Biochemist: The target is selenoprotein F from bdelloid rotifers, possibly a single domain of it. Its sequence is: MHSVKFLTVFFGQLLLRIVFVTSDSLSSIQCLDRGFSPDNLLCSNCHDLKQFKLNELENTCQQCCTLTDNEEDKTIKYHRAILTLCKCKFGRYPQIEAFINSKRPQRFPTFSFKHVAGAEPVLHLYNDEDEEIQSLGIEKWDTDTLTTFLEENLRV

The starting design is a 90-residue minibinder: NPLSKKETAKILPERFVDNFDDDEKKKYEELKKKAKEKKGKEKEEAKKEFRSFLQRKNIKFLSKFGGAFTFELKQEVQDGEMDEMEEFLQ

Predicted starting complex, target first:
Amino acid sequence: MHSVKFLTVFFGQLLLRIVFVTSDSLSSIQCLDRGFSPDNLLCSNCHDLKQFKLNELENTCQQCCTLTDNEEDKTIKYHRAILTLCKCKFGRYPQIEAFINSKRPQRFPTFSFKHVAGAEPVLHLYNDEDEEIQSLGIEKWDTDTLTTFLEENLRV
Amino acid sequence: NPLSKKETAKILPERFVDNFDDDEKKKYEELKKKAKEKKGKEKEEAKKEFRSFLQRKNIKFLSKFGGAFTFELKQEVQDGEMDEMEEFLQ
């Protein structure tokens, strides 16, 4: 009786440790030190790193990812996009200027351009809580690439 | 040992170039040749098509991993290849 209870408690502790070892989570600070943002990293997406030949990152991905009740593979959809650029630099970025001055922005109600003095072209991307979760340097993006990105990644 | 933030930021652009499958490599070489050989307006259209091809691969990655990193994701490897191509296309 005593040995059976001891083994049951030890086995329960071992099972909990096995579960946590297979997930082997890191603290938020440790993940940030490695360049990962756990709030926006889905565990189901970690296996996709192989497709991009980023196998070295898979273990850290699994240690820093967020589990969700949703089982589907989630594509990131942004709620709002803001392009910041200094109007003084339009001549350096003719493809971005062409996008801003075309009819294309009208297709994206949650996209806006914001003049920022001295700014290089950056696309700021927000979730539905109005938090900036990604920024992209778009210096070399052409007009069609920017349009396609917004079509595929900006929520209507 | 796990990679640091700096090491992670370094390998993303490097591995993107290595990530082309056989069909993508064939398309890459086709578009590169077109951008080099065409003249005038057709050359500018070919360079645009080549740039868009390179950037579309990054968009697929960003659909799954946008916001997953604390550093700005850049398409520097693909843009770097385009800069070298523009030099040779002079």

Where does it sit on the target?

Structural biologist: Across a helix-and-loop surface that includes the target's F36, L49, F52, L54 and L57, and a neighbouring region from Q134 to N153. All structures and outcomes here are computed predictions, with no binding measurements behind them.

Biochemist: Is binding impaired by R15S, in the binder's first helix?

Structural biologist: Yes, it is predicted to be impaired. Arginine forms a salt bridge with the target's E56, hydrogen-bonds to the K53 backbone and rests against L54. Serine instead touches the target's F52 and bonds to its backbone, and the binder shifts. The missing reach and charge probably matter, so R15 stays.

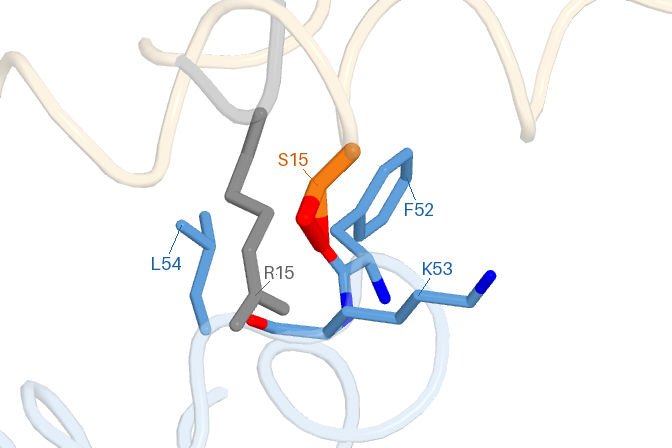
R15S near target F52, K53 and L54, with the old binder overlaid on the new pose, the old side chain gray, the new one orange and target residues blue. The close-ups each come from a single predicted structure, whose polar contacts are dashed; the text follows the consensus of the predictions, so the two can differ.

Biochemist: Would D18E, further along that helix, bind better or worse than the best design so far?

Structural biologist: Neither; it is predicted to be about the same. The backbone of D18 hydrogen-bonds to the target's K53, which glutamate only grazes. That bond seems dispensable, but with nothing gained, D18 remains.

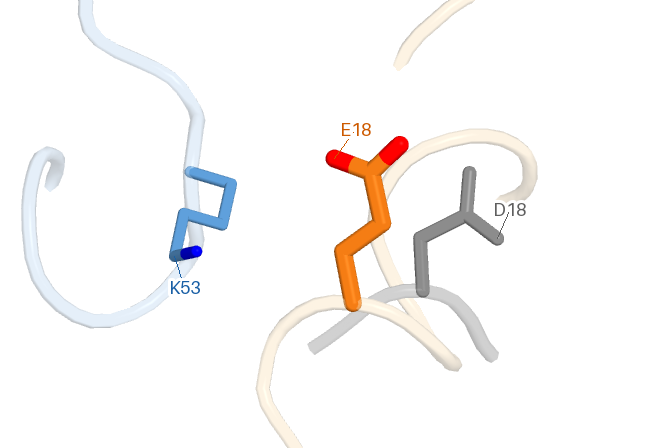
D18E beside target K53.

Biochemist: How does binding shift, if at all, with R15T/E72F?

Structural biologist: It shifts downward in the prediction. Threonine touches the target's K53 but lacks arginine's hydrogen bond and salt bridge. In the fourth helix, E72 only skims the target's Q134 and S135, and phenylalanine finds no stable partner. The binder moves, and its K5 loses its contacts. Losing arginine is a plausible cause, though this design cannot separate the changes. Neither is kept.

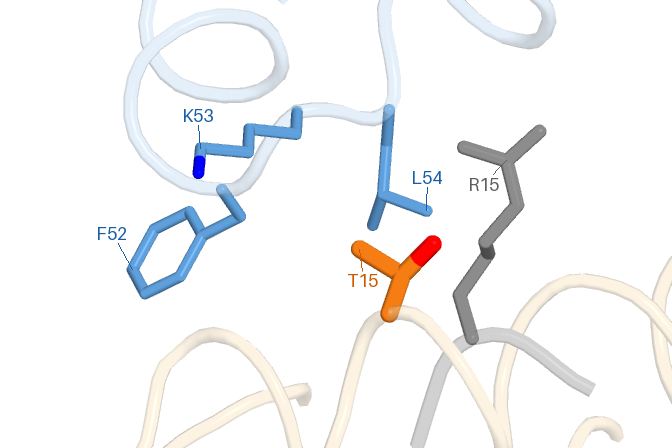
R15T near target F52, K53 and L54, with the old binder overlaid on the new pose.

Biochemist: What happens if we go with K5F, at the start of the first helix?

Structural biologist: Predicted binding gets weaker. Lysine lies against the target's R34 and G35, with a backbone-to-backbone hydrogen bond to D33. Phenylalanine hardly reaches any of them, perhaps because a rigid ring fits there less easily than a flexible chain. K5 stays.

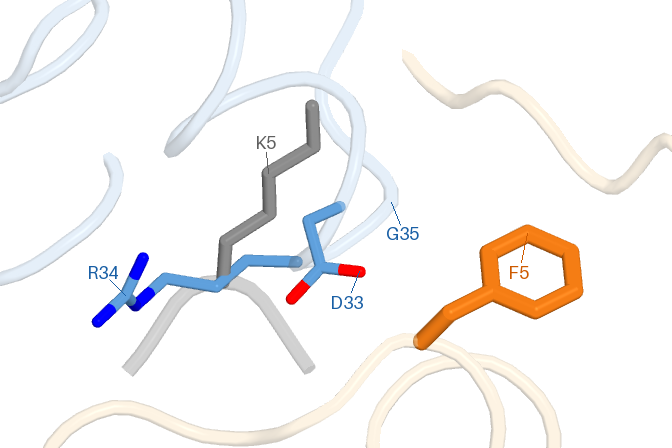
K5F near target D33, R34 and G35, with the old binder overlaid on the new pose.

Biochemist: Is binding impaired by K5M?

Structural biologist: Yes, severely, according to the prediction. The binder can no longer be placed with confidence, so there are no reliable methionine contacts to compare with lysine's, and the cause is unclear. This design is set aside.

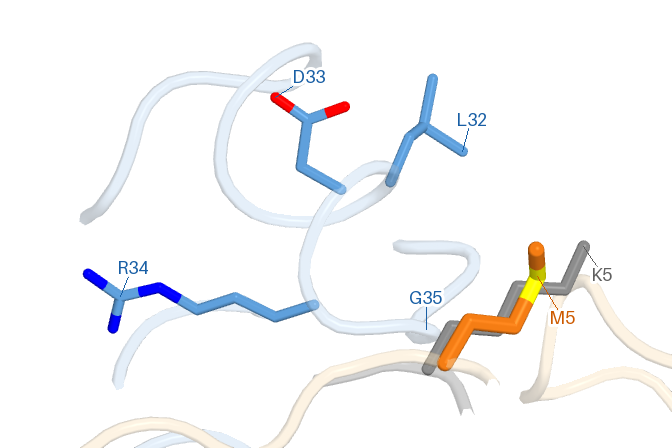
K5M near target L32, D33, R34 and G35.

Biochemist: Would F65H, in the third helix, bind better or worse?

Structural biologist: It is predicted to bind far worse. F65 nestles among the target's L41, N45, D48, L49 and F52, while the histidine design has no dependable pose. A smaller, more polar ring probably suits this largely hydrophobic patch poorly, and F65 is retained.

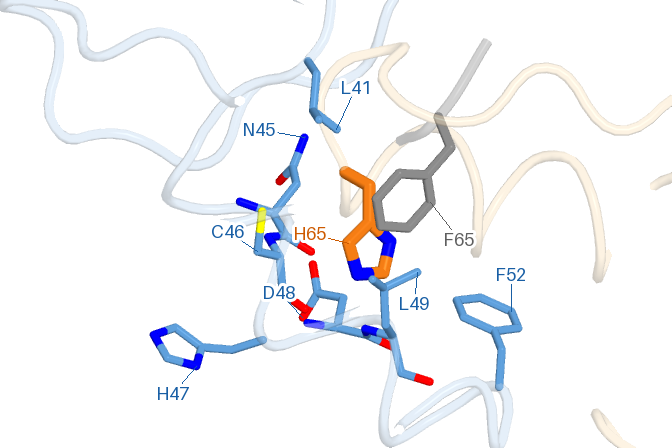
F65H overlaid on the earlier pose, among target L41, N45, D48, L49 and F52.

Biochemist: How does binding shift with T8I, in the first helix?

Structural biologist: Computed binding shifts downward. Threonine rests against the target's L57. Isoleucine might seem a natural partner for leucine, but the binder's placement becomes uncertain, and the change is dropped.

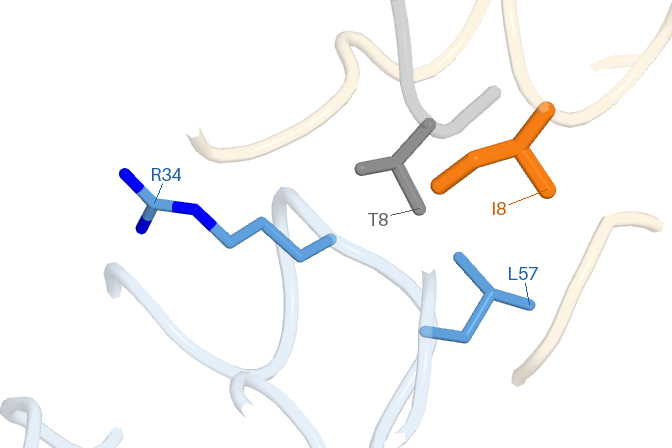
T8I near target R34 and L57.

Biochemist: What happens with T8Q?

Structural biologist: Binding is expected to weaken. Again the pose is too uncertain to say what replaces threonine's contact with the target's L57. Since both a hydrophobic and a longer polar replacement lose, a small polar side chain may fit best. T8 stays.

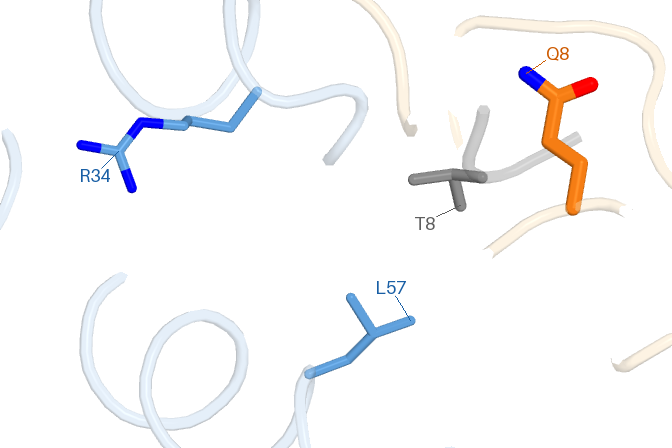
T8Q near target R34 and L57.

Biochemist: Is binding impaired by P2Y, in the binder's opening loop?

Structural biologist: Yes, predicted binding suffers. Tyrosine keeps proline's contact with the target's R34 and adds a hydrogen bond to it. However, the binder shifts: its third helix gains contacts, while K5 loses the target's D33 and R34, and I11 loses the target's L54. Those losses apparently outweigh the gains, so P2 remains.

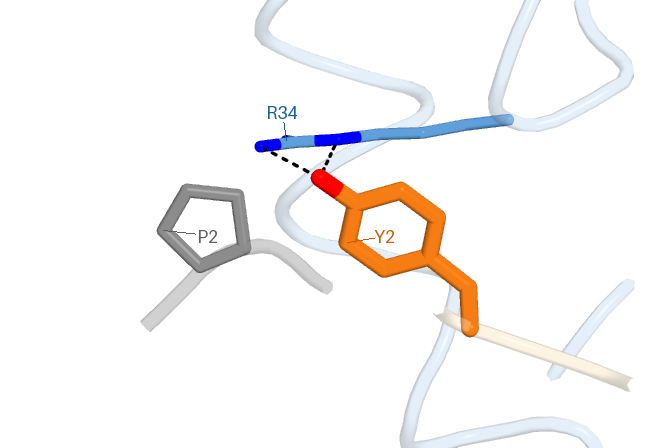
P2Y beside target R34, with the old binder overlaid on the new pose.

Biochemist: Would K64Y, in the third helix, bind better or worse?

Structural biologist: Far worse, in the prediction. K64 makes salt bridges with the target's D48 and D73, and its backbone hydrogen-bonds to N45. Tyrosine gives no trustworthy pose. Putting a bulky neutral ring beside those acidic residues may be the problem, and K64 is kept.

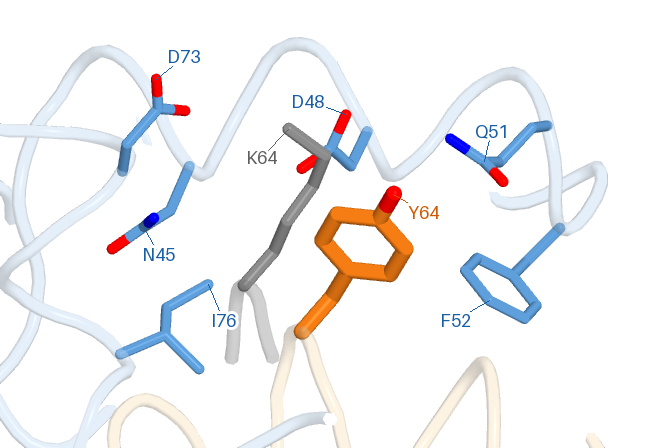
K64Y near target N45, D48, F52 and D73.

Biochemist: How does binding shift with N19S, in the first helix?

Structural biologist: It shifts upward in the prediction. Both asparagine and the smaller serine lean on the target's F52, so the contacts don't explain the gain. This becomes the best design so far.

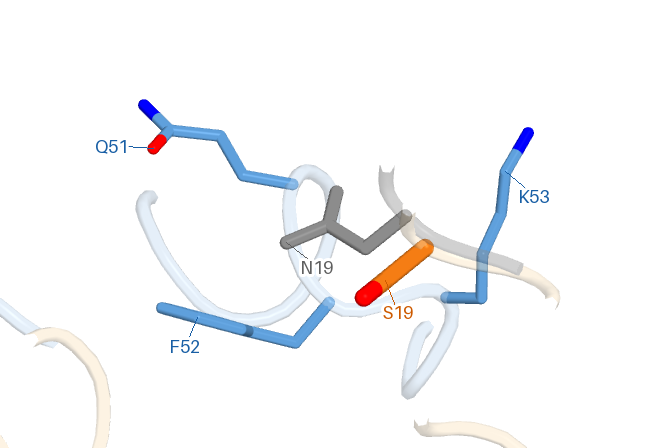
N19S near target Q51, F52 and K53.

Biochemist: What happens if we add A68M, in the loop after the third helix?

Structural biologist: Predicted binding improves. Alanine offers only a backbone hydrogen bond with the target's S37. Methionine preserves it and reaches the target's F36, L41, N45 and C61. Some contacts elsewhere go, including that between binder F65 and target L41, but filling this mostly hydrophobic pocket probably more than compensates. A68M is carried forward with N19S.

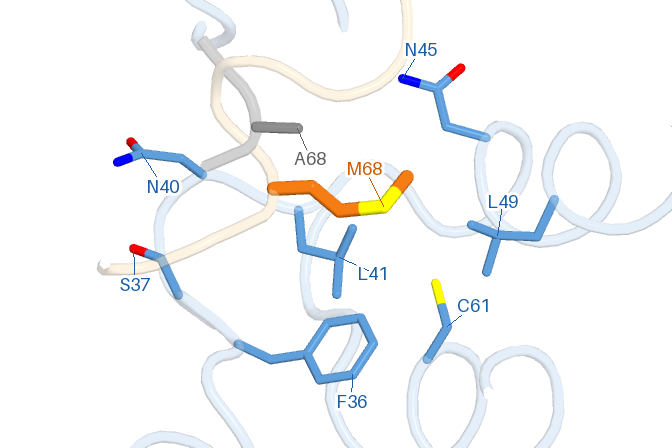
A68M among target F36, S37, L41, N45 and C61.

Biochemist: Is binding impaired by F71G, in the fourth helix?

Structural biologist: Not at all; it is predicted to be enhanced. Phenylalanine lies against the target's G35, whereas glycine merely brushes Q134, S135 and L136. Binder L3, I59 and K64 gain contacts with target E56, W141 and F52, respectively, while binder K5 and T8 lose hydrogen bonds. Removing the ring may let the rest of the interface settle differently. F71G is kept too.

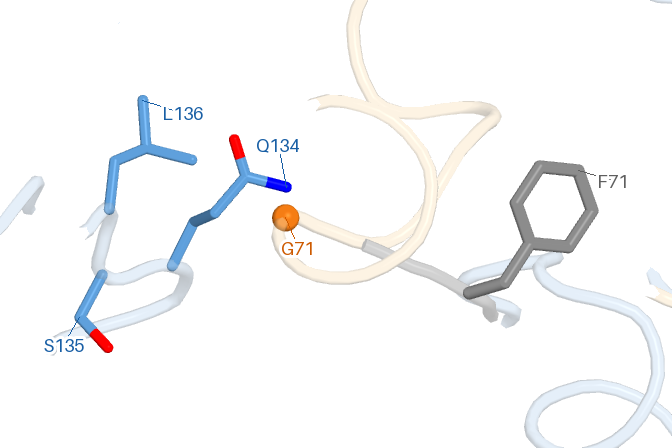
F71G near target Q134, S135 and L136, with the old binder overlaid on the new pose.

Biochemist: Would S19H/F69L bind better or worse than the best design so far?

Structural biologist: It is expected to bind far worse. Beforehand, S19 touches the target's F52, and the binder's loop residue F69 sits against target F36 and L57, with a backbone hydrogen bond to Q134. Afterwards, no reliable pose emerges. Crowding by histidine or loss of the phenyl ring could be responsible, but neither change is isolated, and both are dropped.

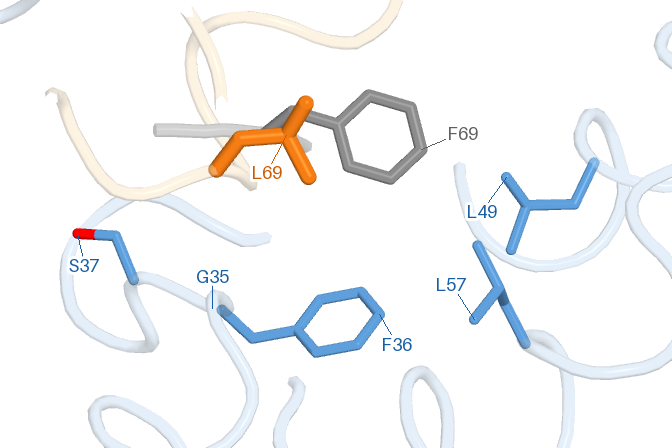
F69L near target G35, F36, S37, L49 and L57.

Biochemist: How does binding shift with K5M/S19N?

Structural biologist: Computed binding shifts upward, making this the best design so far. Methionine lies against the target's R34 and G35 as lysine does, and the restored asparagine still touches the target's F52. Elsewhere, binder I59 gains target T148 and E152, and binder F65 gains target D48, while some other contacts go. The local contacts don't explain the improvement, and neither change alone can take credit. K5M is very damaging in the starting design, so its effect seems to depend on the surrounding sequence.

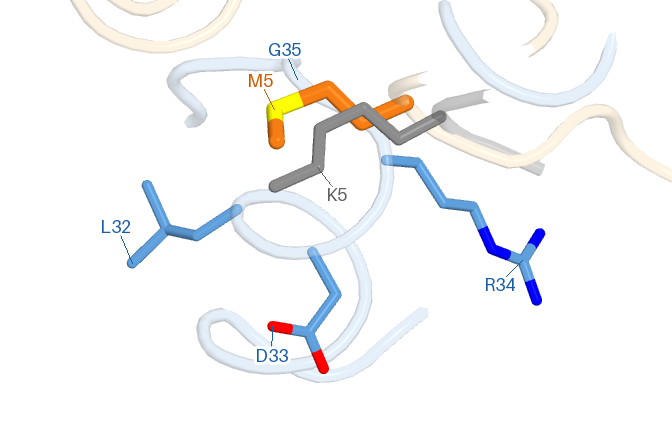
K5M near target L32, D33, R34 and G35.

Biochemist: What happens if we go with R15W/K60R?

Structural biologist: Predicted binding gets much weaker. Tryptophan touches the target's K53 and L54 but loses the hydrogen bond to the K53 backbone and the salt bridge with E56. At binder position 60, in the third helix, both lysine and arginine meet target T148 and E152. That points to R15W without proving it. Neither change is kept.

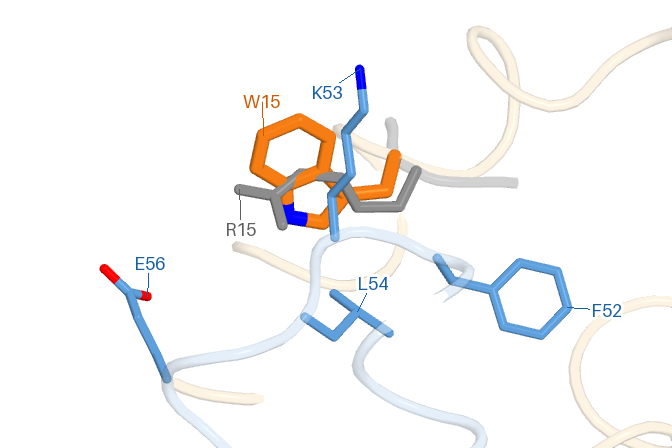
R15W near target F52, K53, L54 and E56.

Biochemist: Which design is best overall?

Structural biologist: The one carrying K5M/A68M/F71G, with position 19 back to asparagine. It is predicted to bind far better than the start, with a confidently modelled interface: NPLSMKETAKILPERFVDNFDDDEKKKYEELKKKAKEKKGKEKEEAKKEFRSFLQRKNIKFLSKFGGMFTGELKQEVQDGEMDEMEEFLQ

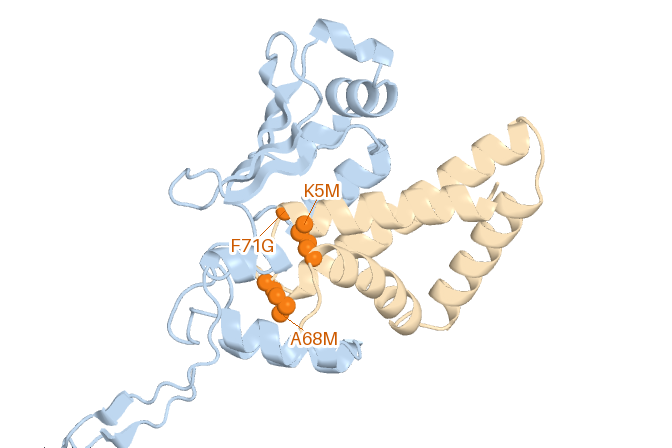
The whole final complex, with the target pale blue, the binder pale orange and the side chains that differ from the start as orange spheres.

Biochemist: So what does this target want from a binder?

Structural biologist: The predictions favor hydrophobic side chains at the centre of the interface: phenylalanine at binder position 65 against target L49 and F52, and methionine at 68 reaching target F36, L41 and C61. Beside them, the binder's loop pairs its backbone with target G35 and S37 and holds F69 against target F36. Binder I59 covers target W141 and F149, though no change tests it.

Around that centre, they favor arginine at 15 to reach target K53 and E56, lysine over tyrosine at 64, a small threonine at 8, proline over tyrosine at 2, and glycine over phenylalanine at 71. Position 5 seems to suit a flexible chain, with the choice of lysine or methionine depending on context, and 19 accepts serine or asparagine. They argue against a polar ring at 65, giving up the arginine at 15, or introducing aromatic bulk at 2, 5 or 64.